# Reading a nanobody interface on a DUF5331 protein

The target is a DUF5331 domain-containing protein from cyanobacteria (Cyanophyceae), and the sequence here may be one domain of it. The binding site combines helical surfaces with an adjoining loop rich in alanine, proline and valine.

Target sequence: MSFFEQIKPSIKSKWLDYYENNHEWLKLLMEGGEFVETPDGGRRPQGSVVIGAVSSMEPRLAEILYHFFLVHANYDTVVDVIGLNFDPTKTLTNLQSSGAAAKPVVAPPPKVPAPAPAE

The binder is a nanobody (VHH), which starts as: QVQLVESGGGMVQPGGSLRLSCAASGFTISNYSMSWVRRAPGKGPEWVSTITAFTGTISYADSVKGRFTISRDNAKNTLYLQMNSLKPEDTALYYCARASLSGLGYVITHWGQGTQVTVSS

The two are predicted to dock like this:
Amino acid sequence: MSFFEQIKPSIKSKWLDYYENNHEWLKLLMEGGEFVETPDGGRRPQGSVVIGAVSSMEPRLAEILYHFFLVHANYDTVVDVIGLNFDPTKTLTNLQSSGAAAKPVVAPPPKVPAPAPAE
Amino acid sequence: QVQLVESGGGMVQPGGSLRLSCAASGFTISNYSMSWVRRAPGKGPEWVSTITAFTGTISYADSVKGRFTISRDNAKNTLYLQMNSLKPEDTALYYCARASLSGLGYVITHWGQGTQVTVSS
Repeated sequence: MSFFEQIKPSIKSKWLDYYENNHEWLKLLMEGGEFVETPDGGRRPQGSVVIGAVSSMEPRLAEILYHFFLVHANYDTVVDVIGLNFDPTKTLTNLQSSGAAAKPVVAPPPKVPAPAPAE
Repeated sequence: QVQLVESGGGMVQPGGSLRLSCAASGFTISNYSMSWVRRAPGKGPEWVSTITAFTGTISYADSVKGRFTISRDNAKNTLYLQMNSLKPEDTALYYCARASLSGLGYVITHWGQGTQVTVSS
């Protein structure tokens, strides 16, 4: 399995988390015309938004971005190569409609909730 | 800074009702899956209810279905838990929790301080 194939699941998870947490302004951005149509019949943010978000959260991707852009001329080609050329709204909606996925994993035992999180 | 501050707990007789509130700051609650988790004396944490970020899909633990209602007011950035038909076994410290997607599931990343609910005659 290539180095890139090893990090793909992390990339997808981190992109979906980012999209969920920022969906209100990303949806406004796309309503204003800043989107790319996806092969699944949906849409997503432009490739620069996708790459910028994911590379900040997955350092292993950031390490190889130089080489991706040497081979691929634009952001949207790279988004497709890294497996993110899909509609994240459709994916999150499907995930959130599953009862099992809606129930979060509670912190490992025997830990108890802290009074306030550290910054 | 993310903060979750619970309120509305107290003492109530069996069959009574309470409404818990969780004021969120440092983030927009509509962007996150939000949960209530409770911890009874001498027991580990027990998931109670979740409302999801996008779909607003609501789920409950079997032990509270039909008695508890989770909701949120996005304008006030506040999560609620309406608790009706309370039983002594509902006695616990109730926490508001924020979840994030990790892998194919959600994990709790932030907790409030909790608010005590005591149901006794």

All structures and binding outcomes here are computed predictions, not measurements. Each mutant is built from and compared with the incumbent, the best design so far. Numbering runs sequentially along each chain and follows no antibody scheme.

## 1. p.Ser100Arg and p.Tyr106Ile

In the binder's CDR3, Ser100 grazes target Asp17. Tyr106 hydrogen-bonds to target Glu20 and Gln96, lies against Glu20, Leu95, Ala101 and Pro104, and pairs backbones with Val105. A note on this pair: it greatly weakens predicted affinity. No reliable pose emerges. Losing the well-connected tyrosine is a likely cause, though the changes cannot be separated.

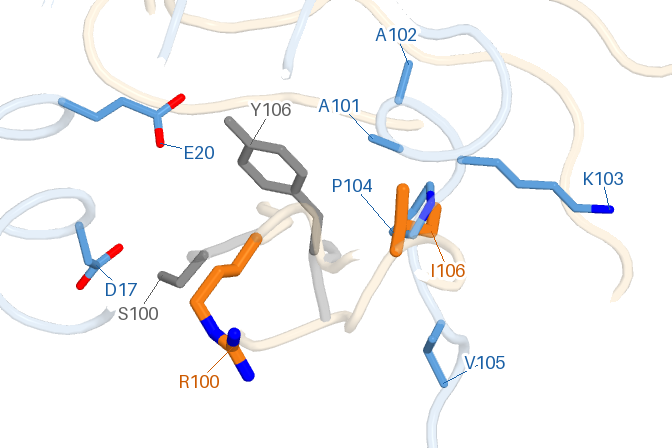
Binder p.Ser100Arg and p.Tyr106Ile overlaid on the incumbent's pose, with old side chains gray, new ones orange, and target residues, including Asp17, Glu20 and Pro104, blue. Here and below, any dashes link polar atoms that lie close in one sampled model; the description keeps to bonds found in a majority of the models.

## 2. p.Ser59Lys

Ser59 in CDR2 only brushes target Ala102. Placing lysine in this binding region has a neutral influence on predicted binding. Lys59 rests against Ala102, while binder Tyr95 loses target Pro113. The extra reach apparently brings little, and serine stays.

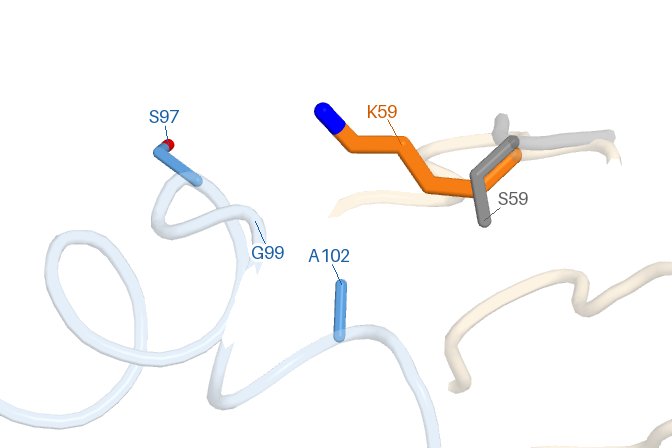
Binder p.Ser59Lys beside target Ser97, Gly99 and Ala102.

## 3. p.Thr55Arg

Thr55 in CDR2 sits against target Thr93 and Gln96, and its backbone hydrogen-bonds to Gln96. If arginine is introduced, binding is expected to stay about the same. Arg55 merely skims both residues, and binder Asn31 loses a hydrogen bond. New framework contacts with target Pro109 may compensate. The incumbent stands.

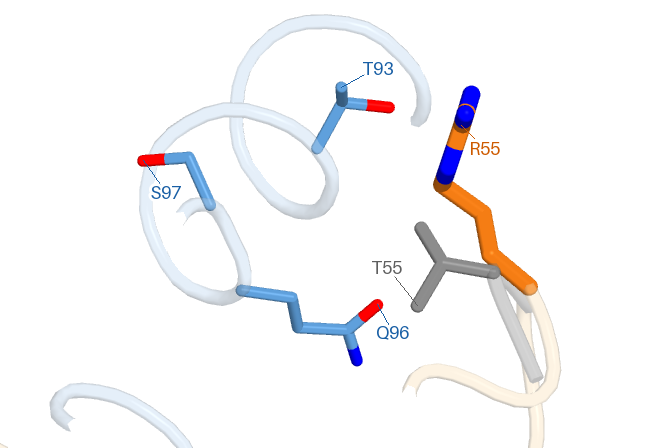
Binder p.Thr55Arg beside target Thr93, Gln96 and Ser97.

## 4. p.Ser30Asp and p.Asn31Met

In CDR1, Ser30 hydrogen-bonds to target Glu24, while Asn31 touches target Asn21 and bonds to its backbone. The computed verdict is a large loss, with no dependable pose. Aspartate may repel Glu24, and methionine lacks asparagine's hydrogen-bonding amide, so either could be responsible.

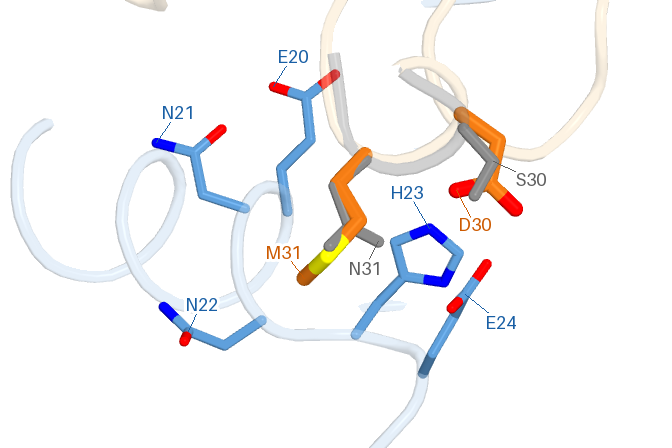
Binder p.Ser30Asp and p.Asn31Met overlaid on the incumbent's pose near target Asn21 and Glu24.

## 5. p.His110Trp

His110 in CDR3 has no lasting contact with the target. Taken alone, this mutant is predicted to bind about as tightly as the incumbent. Tryptophan finds no steady partner either, which probably explains the tie, although binder Val37 now meets target Val106. Histidine stays.

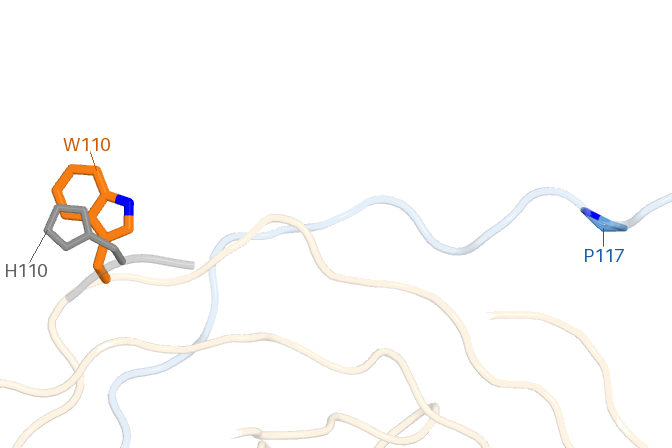
Binder p.His110Trp with target Pro117.

## 6. p.Tyr106Asp

Binder Tyr106, which links target Glu20, Leu95 and Gln96 to the target's loop, now changes on its own. For predicted binding, p.Tyr106Asp is highly detrimental. The mutant has no convincing pose. Aspartate removes the ring and brings negative charge near Glu20, both plausible costs.

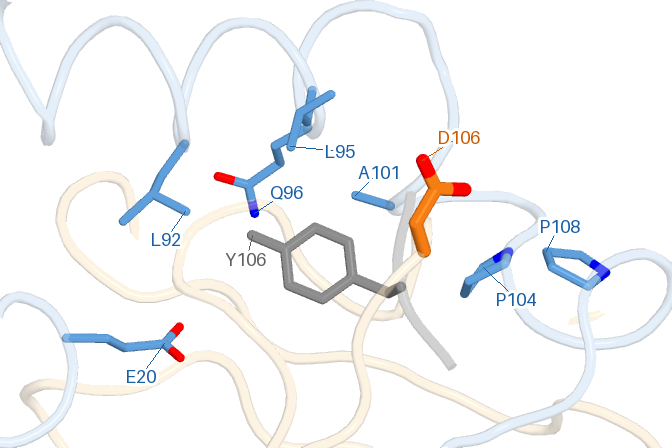
Binder p.Tyr106Asp with target Glu20, Leu95, Gln96 and Pro104.

## 7. p.Leu101Ile

Leu101 in CDR3 nestles against target Leu16, Asp17 and Leu95, with a backbone hydrogen bond to Asp17. A note on this change: it improves predicted affinity, and the mutant becomes the incumbent.

Ile101 keeps those contacts and adds target Ser13 and Glu20. Elsewhere, binder Thr52 gains a hydrogen bond to target Gln96, while binder Ile108 loses its backbone pairing with target Val105. Isoleucine is similarly hydrophobic but branches closer to the backbone, a shape that may fit these helices better.

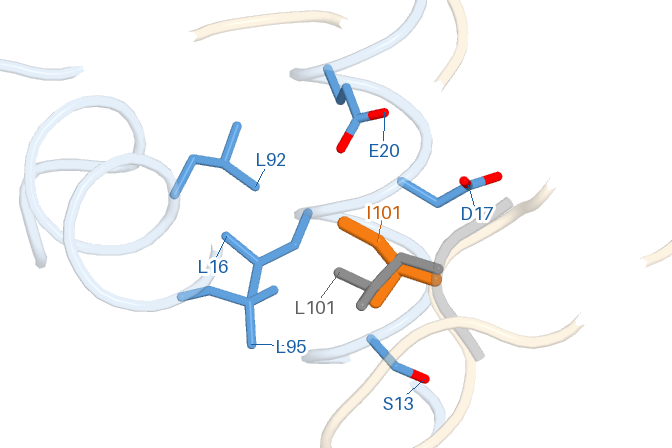
Binder p.Leu101Ile among target Ser13, Leu16, Asp17, Glu20 and Leu95.

## 8. p.Gly103Leu and p.Ile108Met

Binder Gly103 lightly touches target Ser13, and binder Ile108 leans on target Pro104. Together, these changes within CDR3 strongly disfavor modelled binding. Leu103 reaches target Lys12 and Met108 keeps Pro104, but binder Ile101 and Thr52 lose their hydrogen bonds to target Asp17 and Gln96, respectively. Replacing glycine may distort CDR3, though methionine could also contribute.

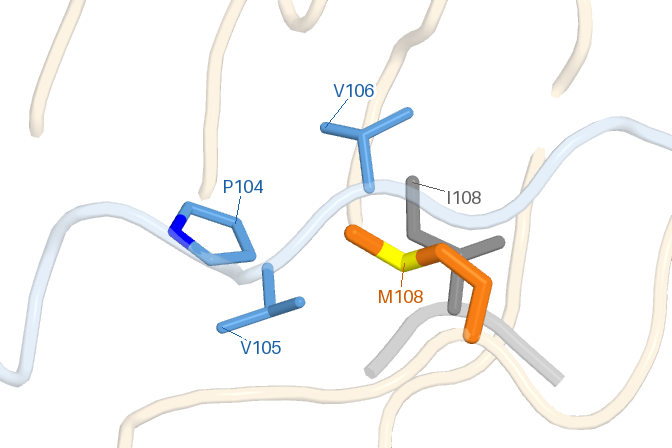
Binder p.Ile108Met beside target Pro104, Val105 and Val106.

## 9. p.Thr55Ser and p.Ile101Arg

Binder Thr55 contacts target Thr93 and Gln96, while binder Ile101 covers the patch around target Leu16 and Leu95. If both changes are introduced, binding is expected to weaken.

Ser55 still hydrogen-bonds to Gln96 but loses threonine's packing. Arg101 forms a salt bridge with target Glu20 and leaves Leu95. The pose shifts, and binder Tyr106 loses Leu95 and its bond to Gln96. The salt bridge seemingly cannot repay the combined disruption.

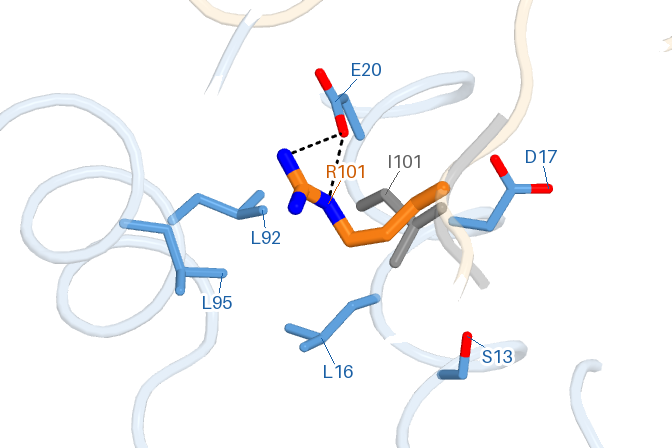
Binder p.Ile101Arg among target Leu16, Asp17, Glu20 and Leu92.

## 10. p.Ser30Tyr and p.Tyr106Leu

In the incumbent, Ser30 just reaches target His23 and Glu24, while Tyr106 still hydrogen-bonds to target Glu20 and Gln96. The computed verdict is a heavy loss, and no pose can be trusted. Tyr30 may share the blame, but the result fits the other replacements of Tyr106, all of which lack its ring and hydroxyl.

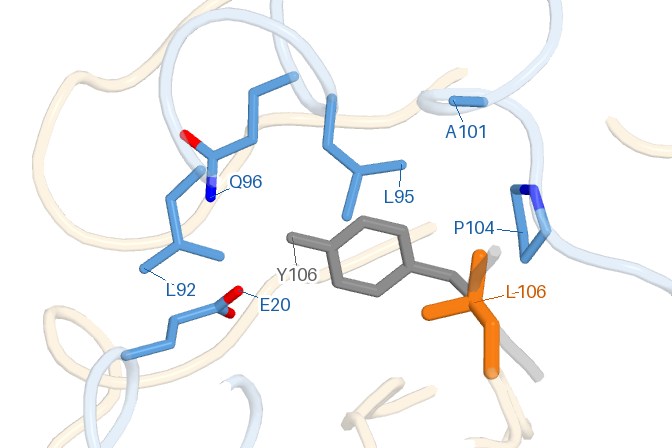
Binder p.Tyr106Leu overlaid on the incumbent's pose near target Glu20, Leu95 and Gln96.

## 11. p.Ser59Tyr

Binder Ser59 now has no persistent target contact. Taken alone, the tyrosine mutant may well bind more tightly, according to the prediction, and it becomes the incumbent. Tyr59 lies against target Gly99 and Ala102 and hydrogen-bonds to the backbones of Gln96 and Ser97. Small residues leave the target's backbone accessible here, which probably suits a flat ring.

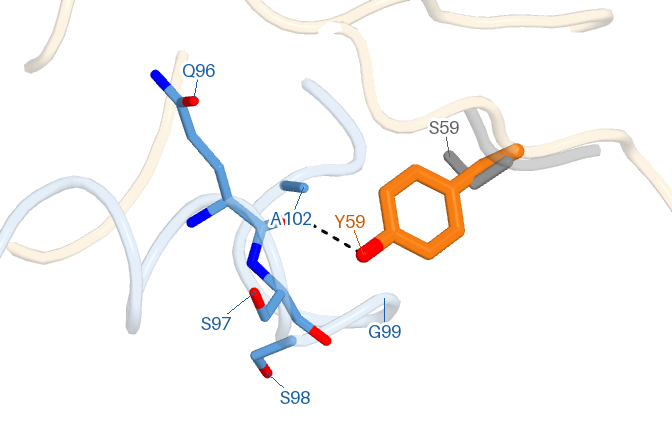
Binder p.Ser59Tyr beside target Gln96, Ser97, Gly99 and Ala102.

## 12. p.Ser35Trp

Ser35 in CDR1 makes only glancing contact with target Pro104. For predicted binding, tryptophan here is severely detrimental. Trp35 presses against target Ala101 and Pro104 and bonds to the Ala101 backbone, while binder Trp47 loses target Lys103 and binder Tyr106 loses target Ala102. Crowding is possible, but the contacts alone do not explain so large a loss.

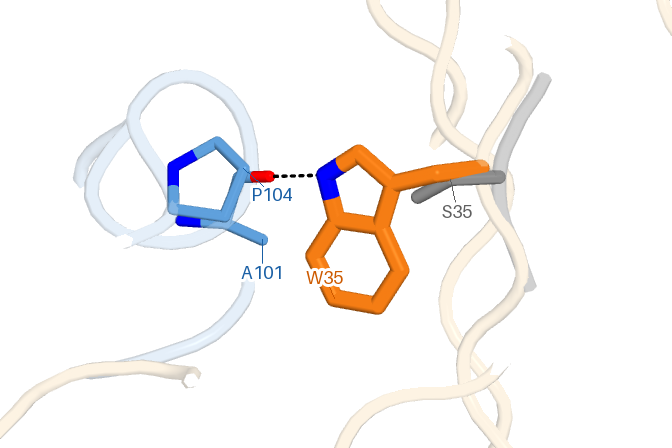
Binder p.Ser35Trp beside target Ala101 and Pro104.

## 13. p.Thr57Ile and p.Ala99Leu

Thr57 in CDR2 scarcely reaches target Gln96, and Ala99 in CDR3 grazes target Pro104. A note on this pair: it improves predicted affinity, and both changes are carried forward.

Ile57 settles against target Gln96 and Ser97, and Leu99 against Pro104. Binder Ser33 also gains hydrogen bonds to target Glu20. The larger hydrophobic side chains probably fill gaps, though neither can be credited separately.

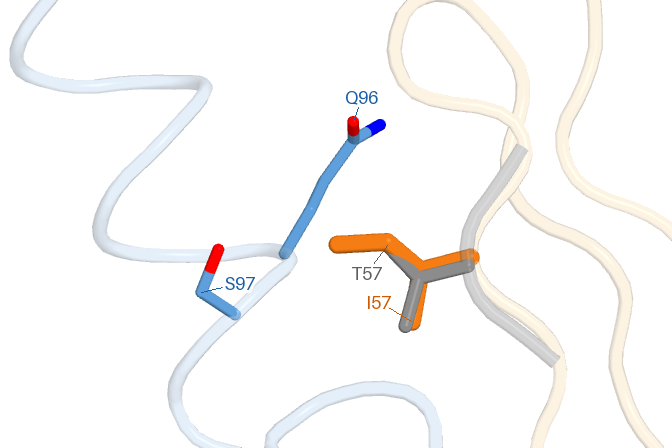
Binder p.Thr57Ile beside target Gln96 and Ser97.

## 14. p.Thr55Gly

Binder Thr55 rests on target Thr93 and Gln96, bonding to the latter through both backbone and side chain. Glycine within this binding region strongly disfavors modelled binding. It holds no steady contact, and binder Ile57 loses target Ser97. Since arginine is tolerated with little contact, glycine's flexibility may be the problem, loosening CDR2.

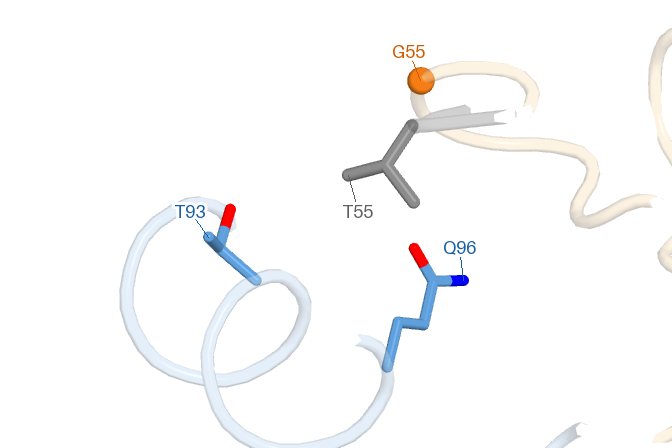
Binder p.Thr55Gly beside target Thr93 and Gln96.

## 15. p.Thr50Ala

Thr50 in CDR2 touches target Ala101 and hydrogen-bonds to its backbone. If alanine is introduced, binding is predicted to stay about the same. Ala50 keeps the packing without the bond, suggesting that the bond adds little. The incumbent retains threonine.

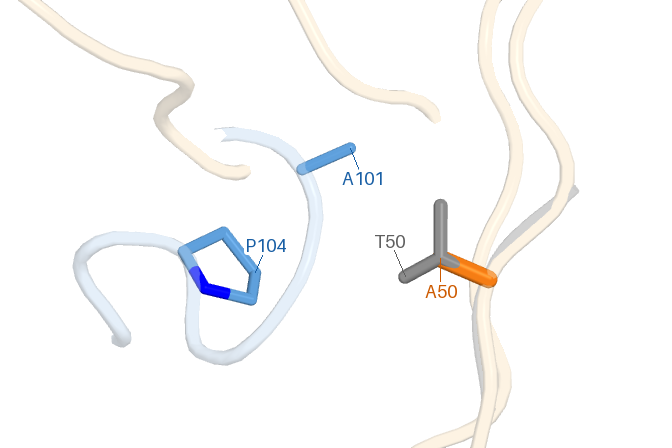
Binder p.Thr50Ala beside target Ala101 and Pro104.

## 16. p.Tyr59Phe

Binder Tyr59 hydrogen-bonds to the backbones of target Gln96, Ser97 and Gly99, and covers Gly99, Ala101 and Ala102. The computed verdict is neutral, so tyrosine stays. Phe59 loses the hydrogen bonds but remains against Gly99 and Ala102. Given that lysine brings no gain here, the aromatic ring looks like the useful feature.

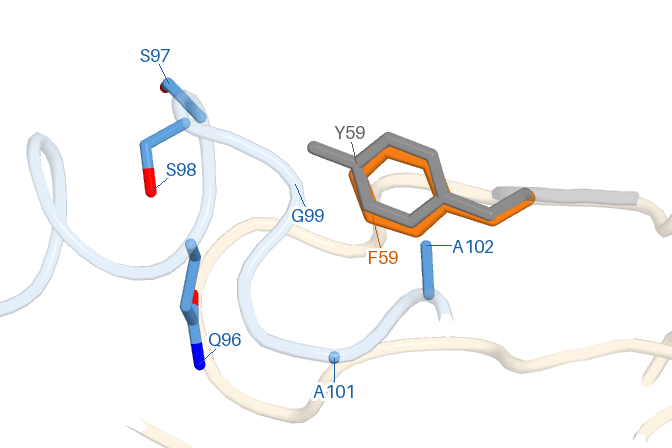
Binder p.Tyr59Phe beside target Gln96, Ser97, Gly99 and Ala102.

## What this target wants

The best design carries p.Thr57Ile, p.Ser59Tyr, p.Ala99Leu and p.Leu101Ile, and is predicted to bind far better than the start.

Its sequence: QVQLVESGGGMVQPGGSLRLSCAASGFTISNYSMSWVRRAPGKGPEWVSTITAFTGIIYYADSVKGRFTISRDNAKNTLYLQMNSLKPEDTALYYCARLSISGLGYVITHWGQGTQVTVSS

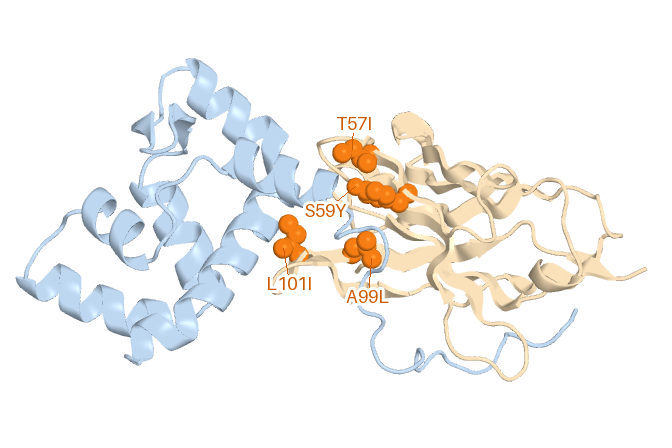
The whole final complex, with the target pale blue, the binder pale orange and side chains that differ from the start as orange spheres.

The predictions favor a binder that holds the helices and the loop together. In CDR3, that means Tyr106 bridging target Glu20 and Gln96, and isoleucine at 101 against target Leu16 and Leu95. In CDR2, they favor an aromatic ring at 59 over target Gly99 and Ala102, and threonine or arginine over glycine at 55. Hydrophobic Ile57 and Leu99 help the binder as a pair, while framework Trp47 and Trp111 line the target's loop.

The changes to avoid, by these predictions, are replacing binder Tyr106, putting glycine at 55 and putting tryptophan at 35. The binder pairs Asp30 with Met31, Leu103 with Met108, and Ser55 with Arg101 are also disfavored. Overall, the modelled interface rewards side chains that fit without disturbing their neighbors, and an added hydrogen bond or salt bridge is no guarantee of a gain.